The target was the response regulator PleD from Planctomycetota, possibly just one domain of it.

Target sequence: MTKRVLDIGNCAFDHTAIRRMLEQRFGAEVRQAHSQAQALGMLKDVDLVLVNRRMDEDDSDGMPIIEAIKSNPETAHIPVMLISNFADYQSRAEKAGAAPGFGKGEMNSPATIERLAACLGEAVR

Starting nanobody, numbered sequentially along the chain: QVQLVESGGGLVQPGRSLRLSCAASGYPVSISQSAWYRQAPGKQRELVASIVSSGVTVYADSVKGRFTISRDNGKNTVYLQMNSLKPEDTAVYYCNVSDGLYWGQGTQVTVSS

Co-folded model of the target and the binder:
Amino acid sequence: MTKRVLDIGNCAFDHTAIRRMLEQRFGAEVRQAHSQAQALGMLKDVDLVLVNRRMDEDDSDGMPIIEAIKSNPETAHIPVMLISNFADYQSRAEKAGAAPGFGKGEMNSPATIERLAACLGEAVR
Amino acid sequence: QVQLVESGGGLVQPGRSLRLSCAASGYPVSISQSAWYRQAPGKQRELVASIVSSGVTVYADSVKGRFTISRDNGKNTVYLQMNSLKPEDTAVYYCNVSDGLYWGQGTQVTVSS
């Protein structure tokens, strides 16, 4: 079954890199959102949500999106990962109910692939 | 390969201005978030200013009204115009793109009488 990923708040350049990795490693279908309002309308049948720390549209904080998803009983089951290179933001995201996330510099690391596999299933290669 | 090269730092008297430049290669500043951070001796690195692809900017409270971040997409370069400099602005200033992913080596700004 094709897994579906919603990537929230990444600029076009970084989204393309993330999408290619998810497509190549997991055969995933990846869609993009740029704001909380847009993202919350796109959660049907999503297997994983990726939230950038700062939104590409207006530089707003991504943490409220994680909180909104996890506080809503209809969406709380969806795994959410923060994308940030800063460890303190990753810790705050996990306290808010996110799964362990990753930074863009470690996108292809074995640890990141293992974390993604926990949500998406075995990597295709 | 992404490279960021900062320039424009130096020693200046309080009240003067400096303009920092960050020339990027291998990463398009026009479609990404760019930022300036600074680190004073004994302190943590802190955000000074950021600009996203849409042109929205954010500033630390300590620099609002005095500093302006901008970019020139044709030169793939990000700028920090620093006016009304204070001794408290003394730090190494670092250019950053992709929200902490790529960093320059830093340029020293020293504000001293």

Nothing here was measured: every structure and every effect on binding is a prediction.

Bottom line on Ser50→Arg + Asp99→Tyr: poorer predicted binding than the starting design. These mutations put a positive charge in CDR2 and swapped an acid for an aromatic ring in CDR3. Neither this candidate nor the start could be placed reliably on the target, so there were no trustworthy contacts to explain the drop. The start remained the current lead.

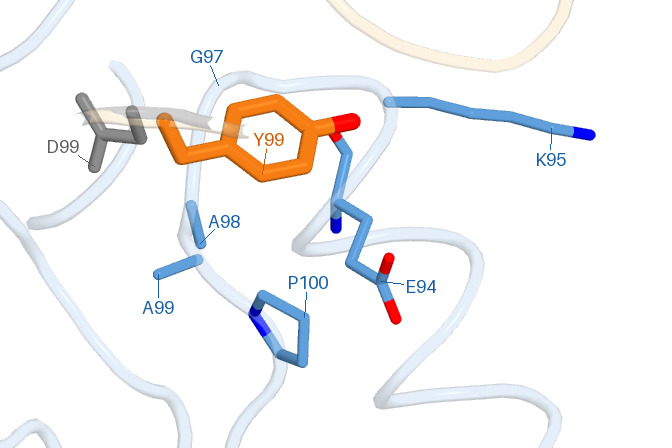
Asp99→Tyr near target Glu94, Lys95 and Pro100, with the old binder laid onto the new pose, the old side chain in gray, the new one in orange and target residues in blue. Here and below, any dashes link polar atoms that lie close in one sampled model; a bond that most other predictions lack is treated as absent in the text.

When Ser98→His + Leu101→Val was introduced, the computed verdict for binding was impairment. Both sites lay in CDR3, where one side chain grew and the other shrank. The binding mode stayed uncertain, leaving no structural explanation, and the pair was dropped.

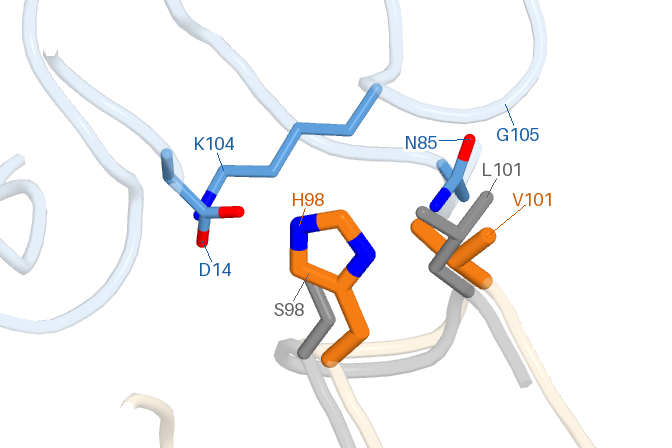
Ser98→His + Leu101→Val, with target Asp14, Asn85, Lys104 and Gly105.

Versus the current lead, the Ser50→Arg variant was predicted to be a much stronger binder. A well-defined pose emerged, with Arg50 forming a salt bridge to the target's Asp59. The arginine also sat near the target's Arg53 and Arg54, but pairing with the acid apparently outweighed that repulsion. This candidate became the current lead, and its result suggested that Asp99→Tyr had spoiled the first candidate.

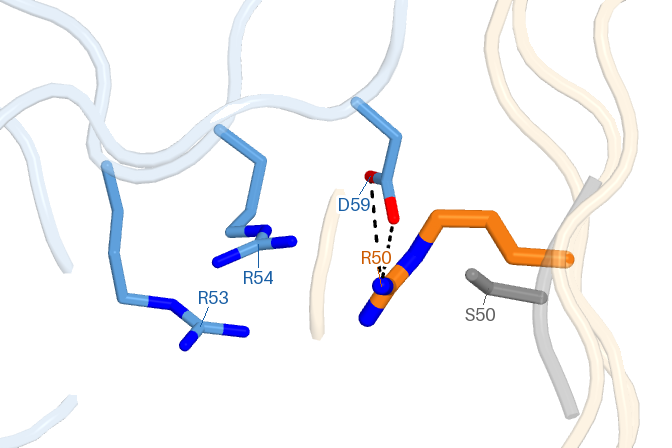
Ser50→Arg, with target Arg53, Arg54 and Asp59.

Ser53→Gly on the binder: predicted binding down versus the current lead. This CDR2 serine had only grazed the target's Cys11 and Asp56. Glycine kept just the faint Asp56 contact, and the binder's Ile31 lost its hold on target Ala12. Glycine may have made the loop too flexible, so the serine was kept.

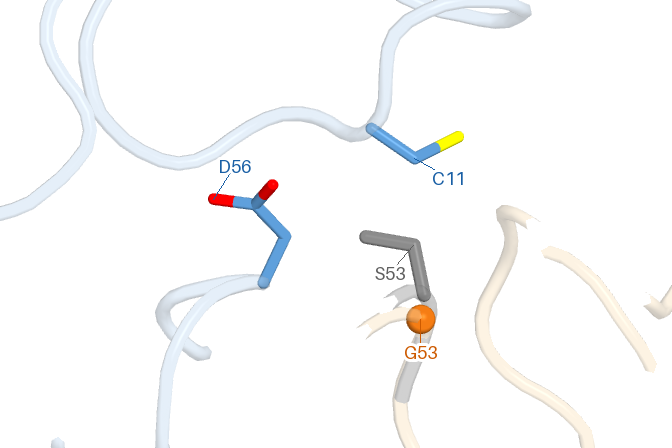
Ser53→Gly, with target Cys11 and Asp56.

With Ser54→Glu, the binder was modelled as gripping the target less tightly. Ser54, in CDR2, had rested against the target's Glu57 and hydrogen-bonded to its backbone. Glutamate lost that bond and merely brushed Asp56 and Glu57. A longer, negative side chain was probably a poor match for the target's acidic run from Asp56 to Asp59, and it was not adopted.

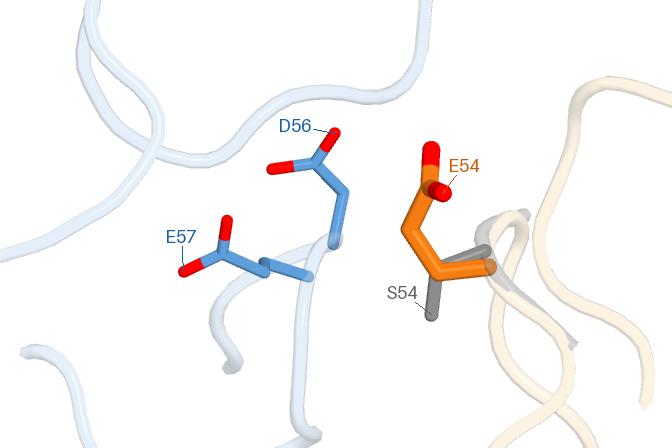
Ser54→Glu, with target Asp56 and Glu57.

Bottom line on Leu101→Ala: improved predicted binding. Leucine and alanine at this CDR3 site both lay against the target's Lys104, so the gains came elsewhere. The binder's Tyr27 now nestled against target Asp14, while its Asp99 and Trp103 met target Phe86. Trimming the side chain may have let the surrounding surface settle closer. The mutation joined Arg50 in the current lead.

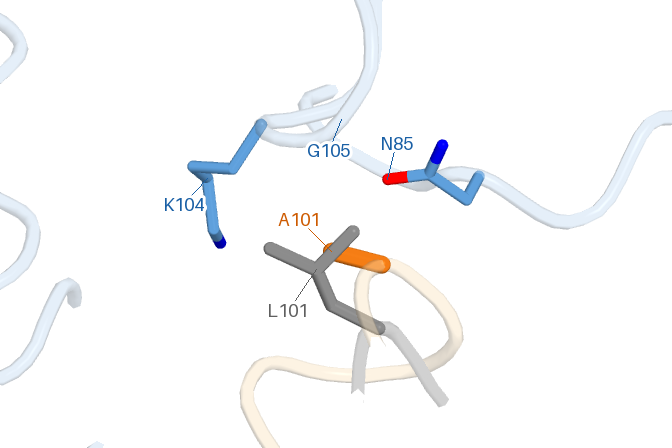
Leu101→Ala, with target Asn85, Lys104 and Gly105.

When Arg50→Asp was introduced, the computed verdict was severe impairment. The salt bridge to target Asp59 gave way to two acids close together, and binder Ile31 came away from target Ala12. Although the target's Arg53 and Arg54 were in the neighborhood, Asp59 seemed to be what set the charge preference here. Arg50 stayed.

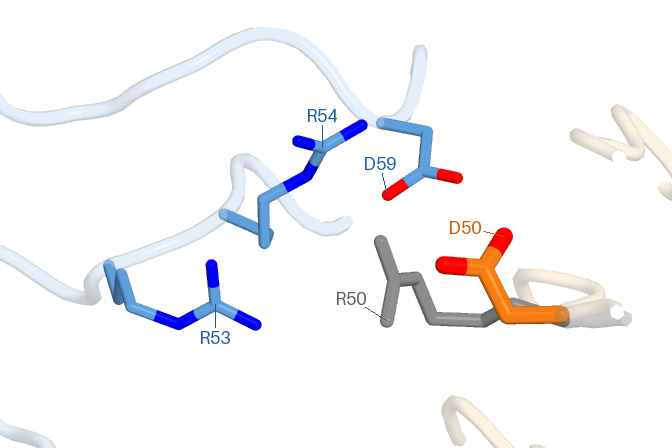
Arg50→Asp, with target Arg53, Arg54 and Asp59.

Versus the current lead, the Pro28→Ala + Ser98→Asp variant was predicted to be the weaker binder. In CDR1, alanine hardly reached the target's Phe13, which proline had leaned on. Ser98 had hydrogen-bonded to target Asp14, whereas Asp98 brought a like charge near it while lying against target Lys104. Binder Tyr27 lost its contacts with Phe13 and Asp14, though the binder's Ser30, Gln33 and Ser54 found new ones. Repulsion was a plausible culprit, but this candidate could not separate the two mutations, and neither was kept.

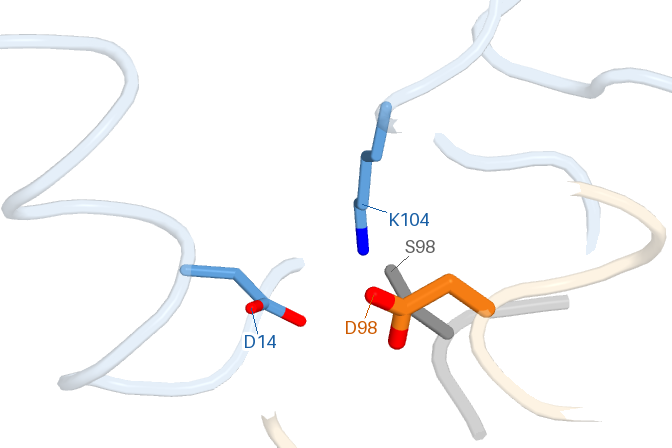
Ser98→Asp, with target Asp14 and Lys104.

Tyr27→Ile on the binder: modelled binding down. The CDR1 tyrosine had contacted the target's Phe13 and Asp14, hydrogen-bonding to the latter. Isoleucine, shorter and without a hydroxyl, kept only Phe13. Binder Asp99 gained a hydrogen bond through its backbone to target Asn85, but binder Ser53 lost one to the backbone of target Asp56. A purely aliphatic side chain seemed to suit this partly polar patch less well, and tyrosine was retained.

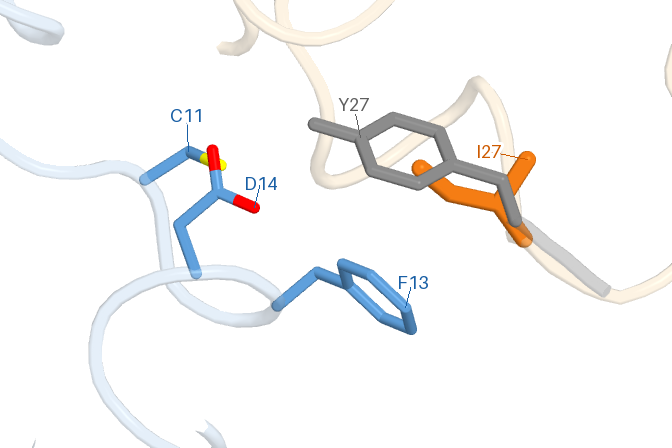
Tyr27→Ile, with target Cys11, Phe13 and Asp14.

With Tyr27→Leu + Ser98→Ala, the binder was expected to hold the target far less tightly. Leucine touched only target Phe13, and alanine just skimmed target Asn85 and Lys104, so both positions gave up their hydrogen bonds to target Asp14. The binder's Ile31 and Val52 also parted from target Ala12 and Asp56, respectively. Stripping away Asp14's polar partners might explain the size of the loss, though neither mutation could be blamed alone. The current lead stood.

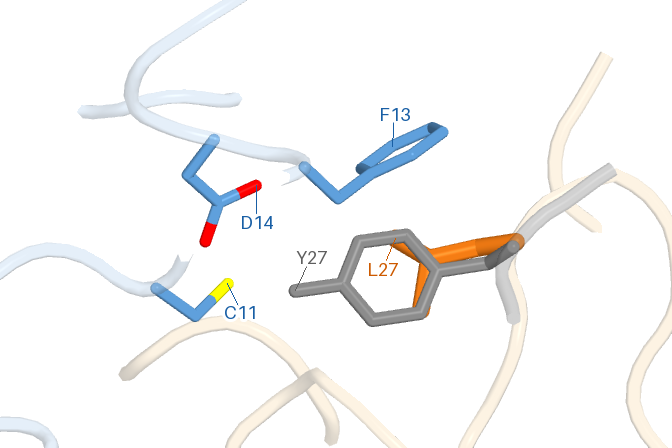
Tyr27→Leu, with target Cys11, Phe13 and Asp14.

Bottom line on Pro28→Ser + Ser98→Thr: much poorer predicted binding. Ser28 made only glancing contact with target Phe13. Thr98 still had a hydroxyl, yet it sat against target Lys104 without bonding to Asp14. Binder Tyr27 also let go of Asp14, and binder Ile31 of target Ala12. Threonine's branching may have misdirected its hydroxyl, but that effect was not isolated. Both mutations were discarded.

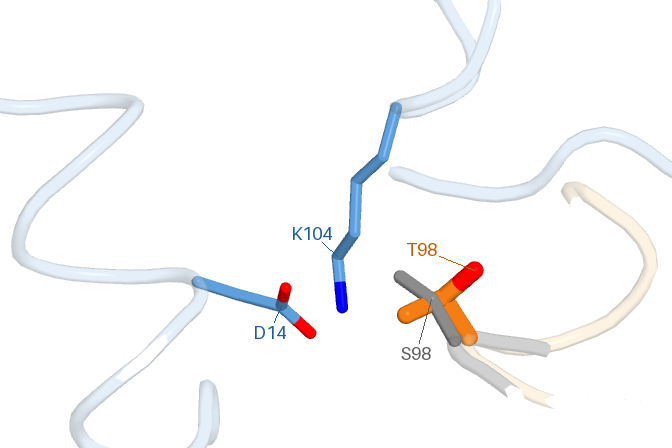
Ser98→Thr, with target Asp14 and Lys104.

When Pro28→Gly + Val58→His was introduced, the computed verdict was improvement. Each new residue actually touched less than the old: Gly28 eased off target Phe13, and His58, in CDR2, eased off target Asp59. Binder Tyr27 lost Phe13 and Asp14 too. In exchange, the binder's Ser30 met Phe13, its Gln33 hydrogen-bonded to target Asn52, and its Ser53 settled against target Asp56.

A similar rearrangement had accompanied Pro28→Ala + Ser98→Asp, so the contacts did not fully explain the gain. The result did suggest that neither proline's contact with Phe13 nor Tyr27's bond to Asp14 was indispensable. Both mutations went into the current lead, with no way to divide the credit.

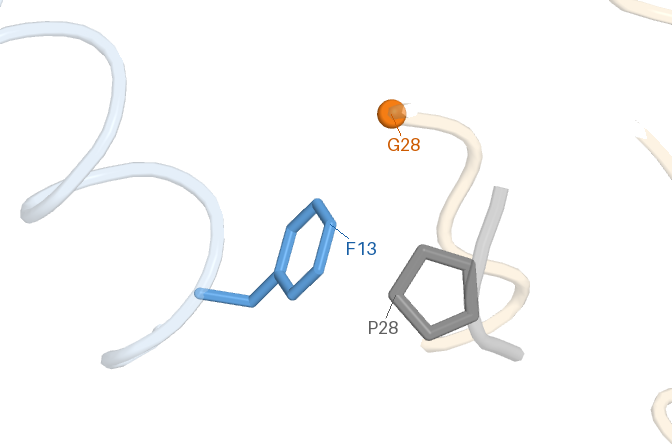
Pro28→Gly beside target Phe13, with the old binder laid onto the new pose.

Versus the current lead, the Ser54→Leu + Gly100→Asp variant was predicted to bind more weakly. Gly100, in CDR3, had scarcely met the target's Asn85 and Phe86. Aspartate fitted against both, formed a salt bridge with target Arg53, and hydrogen-bonded to target Ser84 and the Asn85 backbone. Leu54, however, kept its contact with target Glu57 while losing serine's hydrogen bonds to the backbone of Asp56 and Glu57.

Nearby contacts shuffled as well: binder Asp99 stopped resting against target Arg53 and replaced binder Gln33 as the partner of target Asn52. The losses at position 54 may have outweighed an attractive-looking Asp100, but neither mutation was tested alone, and neither was kept.

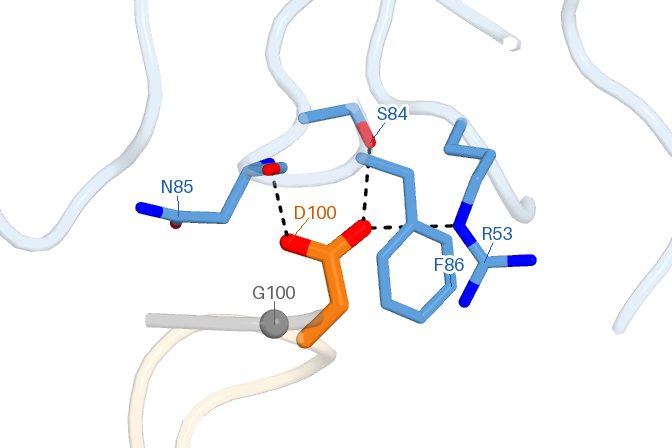
Gly100→Asp, with target Arg53, Ser84, Asn85 and Phe86.

Gly28→Arg on the binder: predicted binding down. Arginine restored close contact with target Phe13, binder Tyr27 regained Phe13 and its bond to Asp14, and binder Ile31 made a main-chain hydrogen bond with target Ala12. The recently gained contacts of the binder's Ser30, Gln33 and Ser53 disappeared, though. CDR1 seemed to have two ways of sitting on the target, and more contact at position 28 did not ensure a better result. Gly28 stayed.

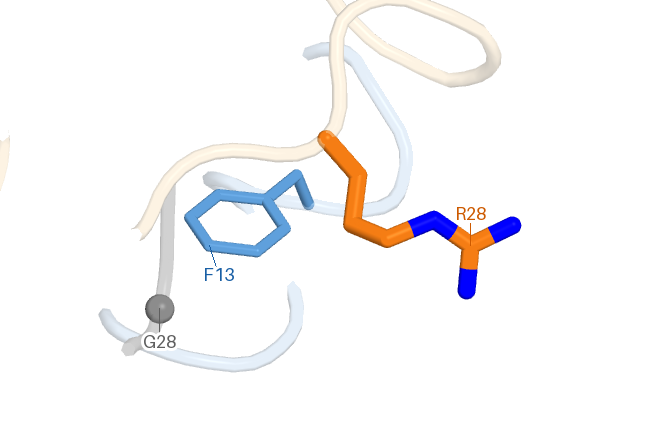
Gly28→Arg beside target Phe13, with the old binder laid onto the new pose.

With Gln33→Phe + Ser98→Gln, the binder was modelled as holding the target about as tightly as before. In CDR1, Phe33 traded the hydrogen bond to target Asn52 for contact with target Arg54. Gln98 stayed against target Lys104, as serine had in this lead, and added a hydrogen bond to target Asp14. Binder Arg50 also made closer contact with target Asp59. Gains and losses may have cancelled, and the current lead was unchanged.

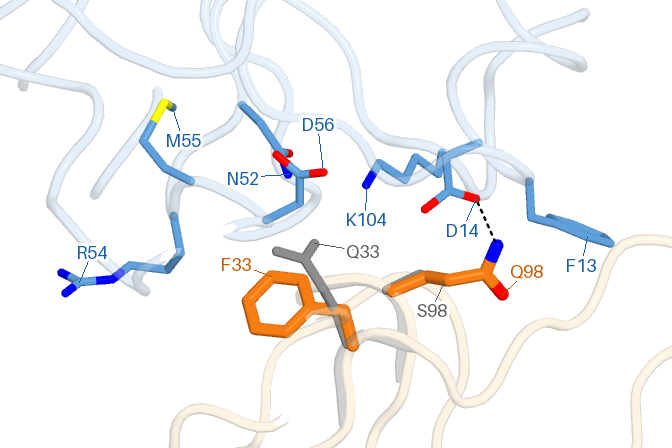
Gln33→Phe + Ser98→Gln, with target residues including Asp14, Asn52, Arg54 and Lys104.

Bottom line on Ser98→Asp: far poorer predicted binding. Serine had sat against target Lys104, but with aspartate the binder no longer had a dependable pose. This time the mutation stood alone, so the harm could be assigned to it. Repulsion from target Asp14, suggested by the earlier Asp98 candidate, was a reasonable guess at the cause. The mutation was rejected.

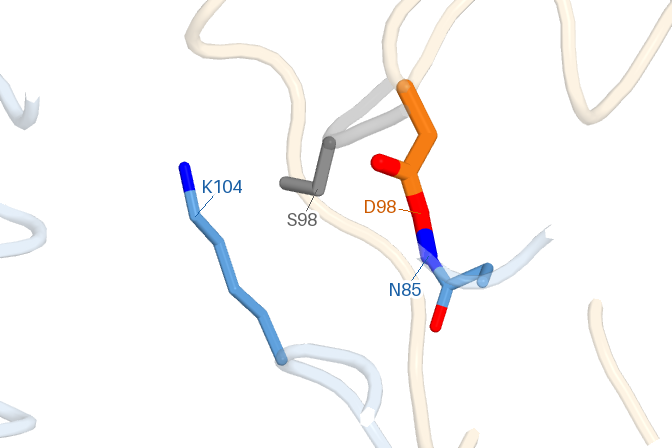
Ser98→Asp, with target Asn85 and Lys104.

The best design overall carried Pro28→Gly + Ser50→Arg + Val58→His + Leu101→Ala. It had a confidently modelled interface and was predicted to bind far better than the start.

Final sequence: QVQLVESGGGLVQPGRSLRLSCAASGYGVSISQSAWYRQAPGKQRELVARIVSSGVTHYADSVKGRFTISRDNGKNTVYLQMNSLKPEDTAVYYCNVSDGAYWGQGTQVTVSS

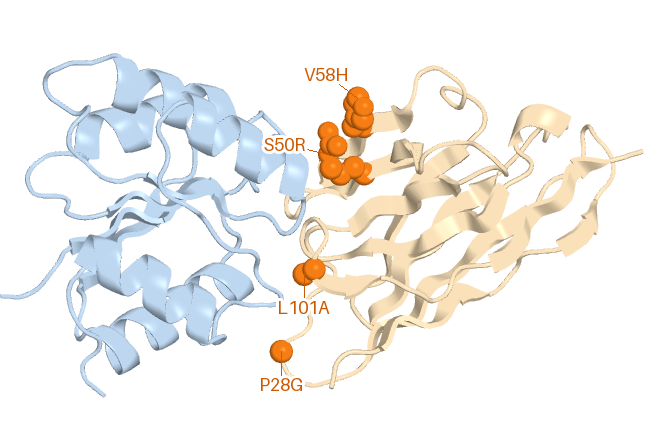
The whole final complex, with the target in pale blue, the binder in pale orange and the side chains that differ from the start as orange spheres.

Above all, the predictions favored arginine at binder position 50, paired with target Asp59. The rest of CDR2 followed the target's acidic loop with modest, uncharged side chains: Val52 and Val56 supplied nonpolar contact, Ser53 met target Asp56, and Ser54 bonded to the loop's backbone.

In CDR3, the models favored keeping Asp99, which formed a salt bridge with target Arg53 and hydrogen bonds with target Ser84 and Asn85. They also favored a small alanine at 101 and a neutral polar residue at 98, serine or possibly glutamine, beside target Lys104. Aromatic residues completed that side, with the binder's framework Tyr37 and Trp103 against target Phe86, and its Tyr102 against target Gly105. In CDR1, glycine was preferred to arginine at 28, leaving the binder's Ser30, Ser32 and Gln33 to meet target Phe13, Cys11 and Asn52, respectively.

The clearest things to avoid, by these predictions, were acids at binder positions 50, 54 and 98, each of which lay near a target acid. Glycine at 53, an aliphatic replacement for Tyr27 and probably tyrosine at 99 were also disfavored.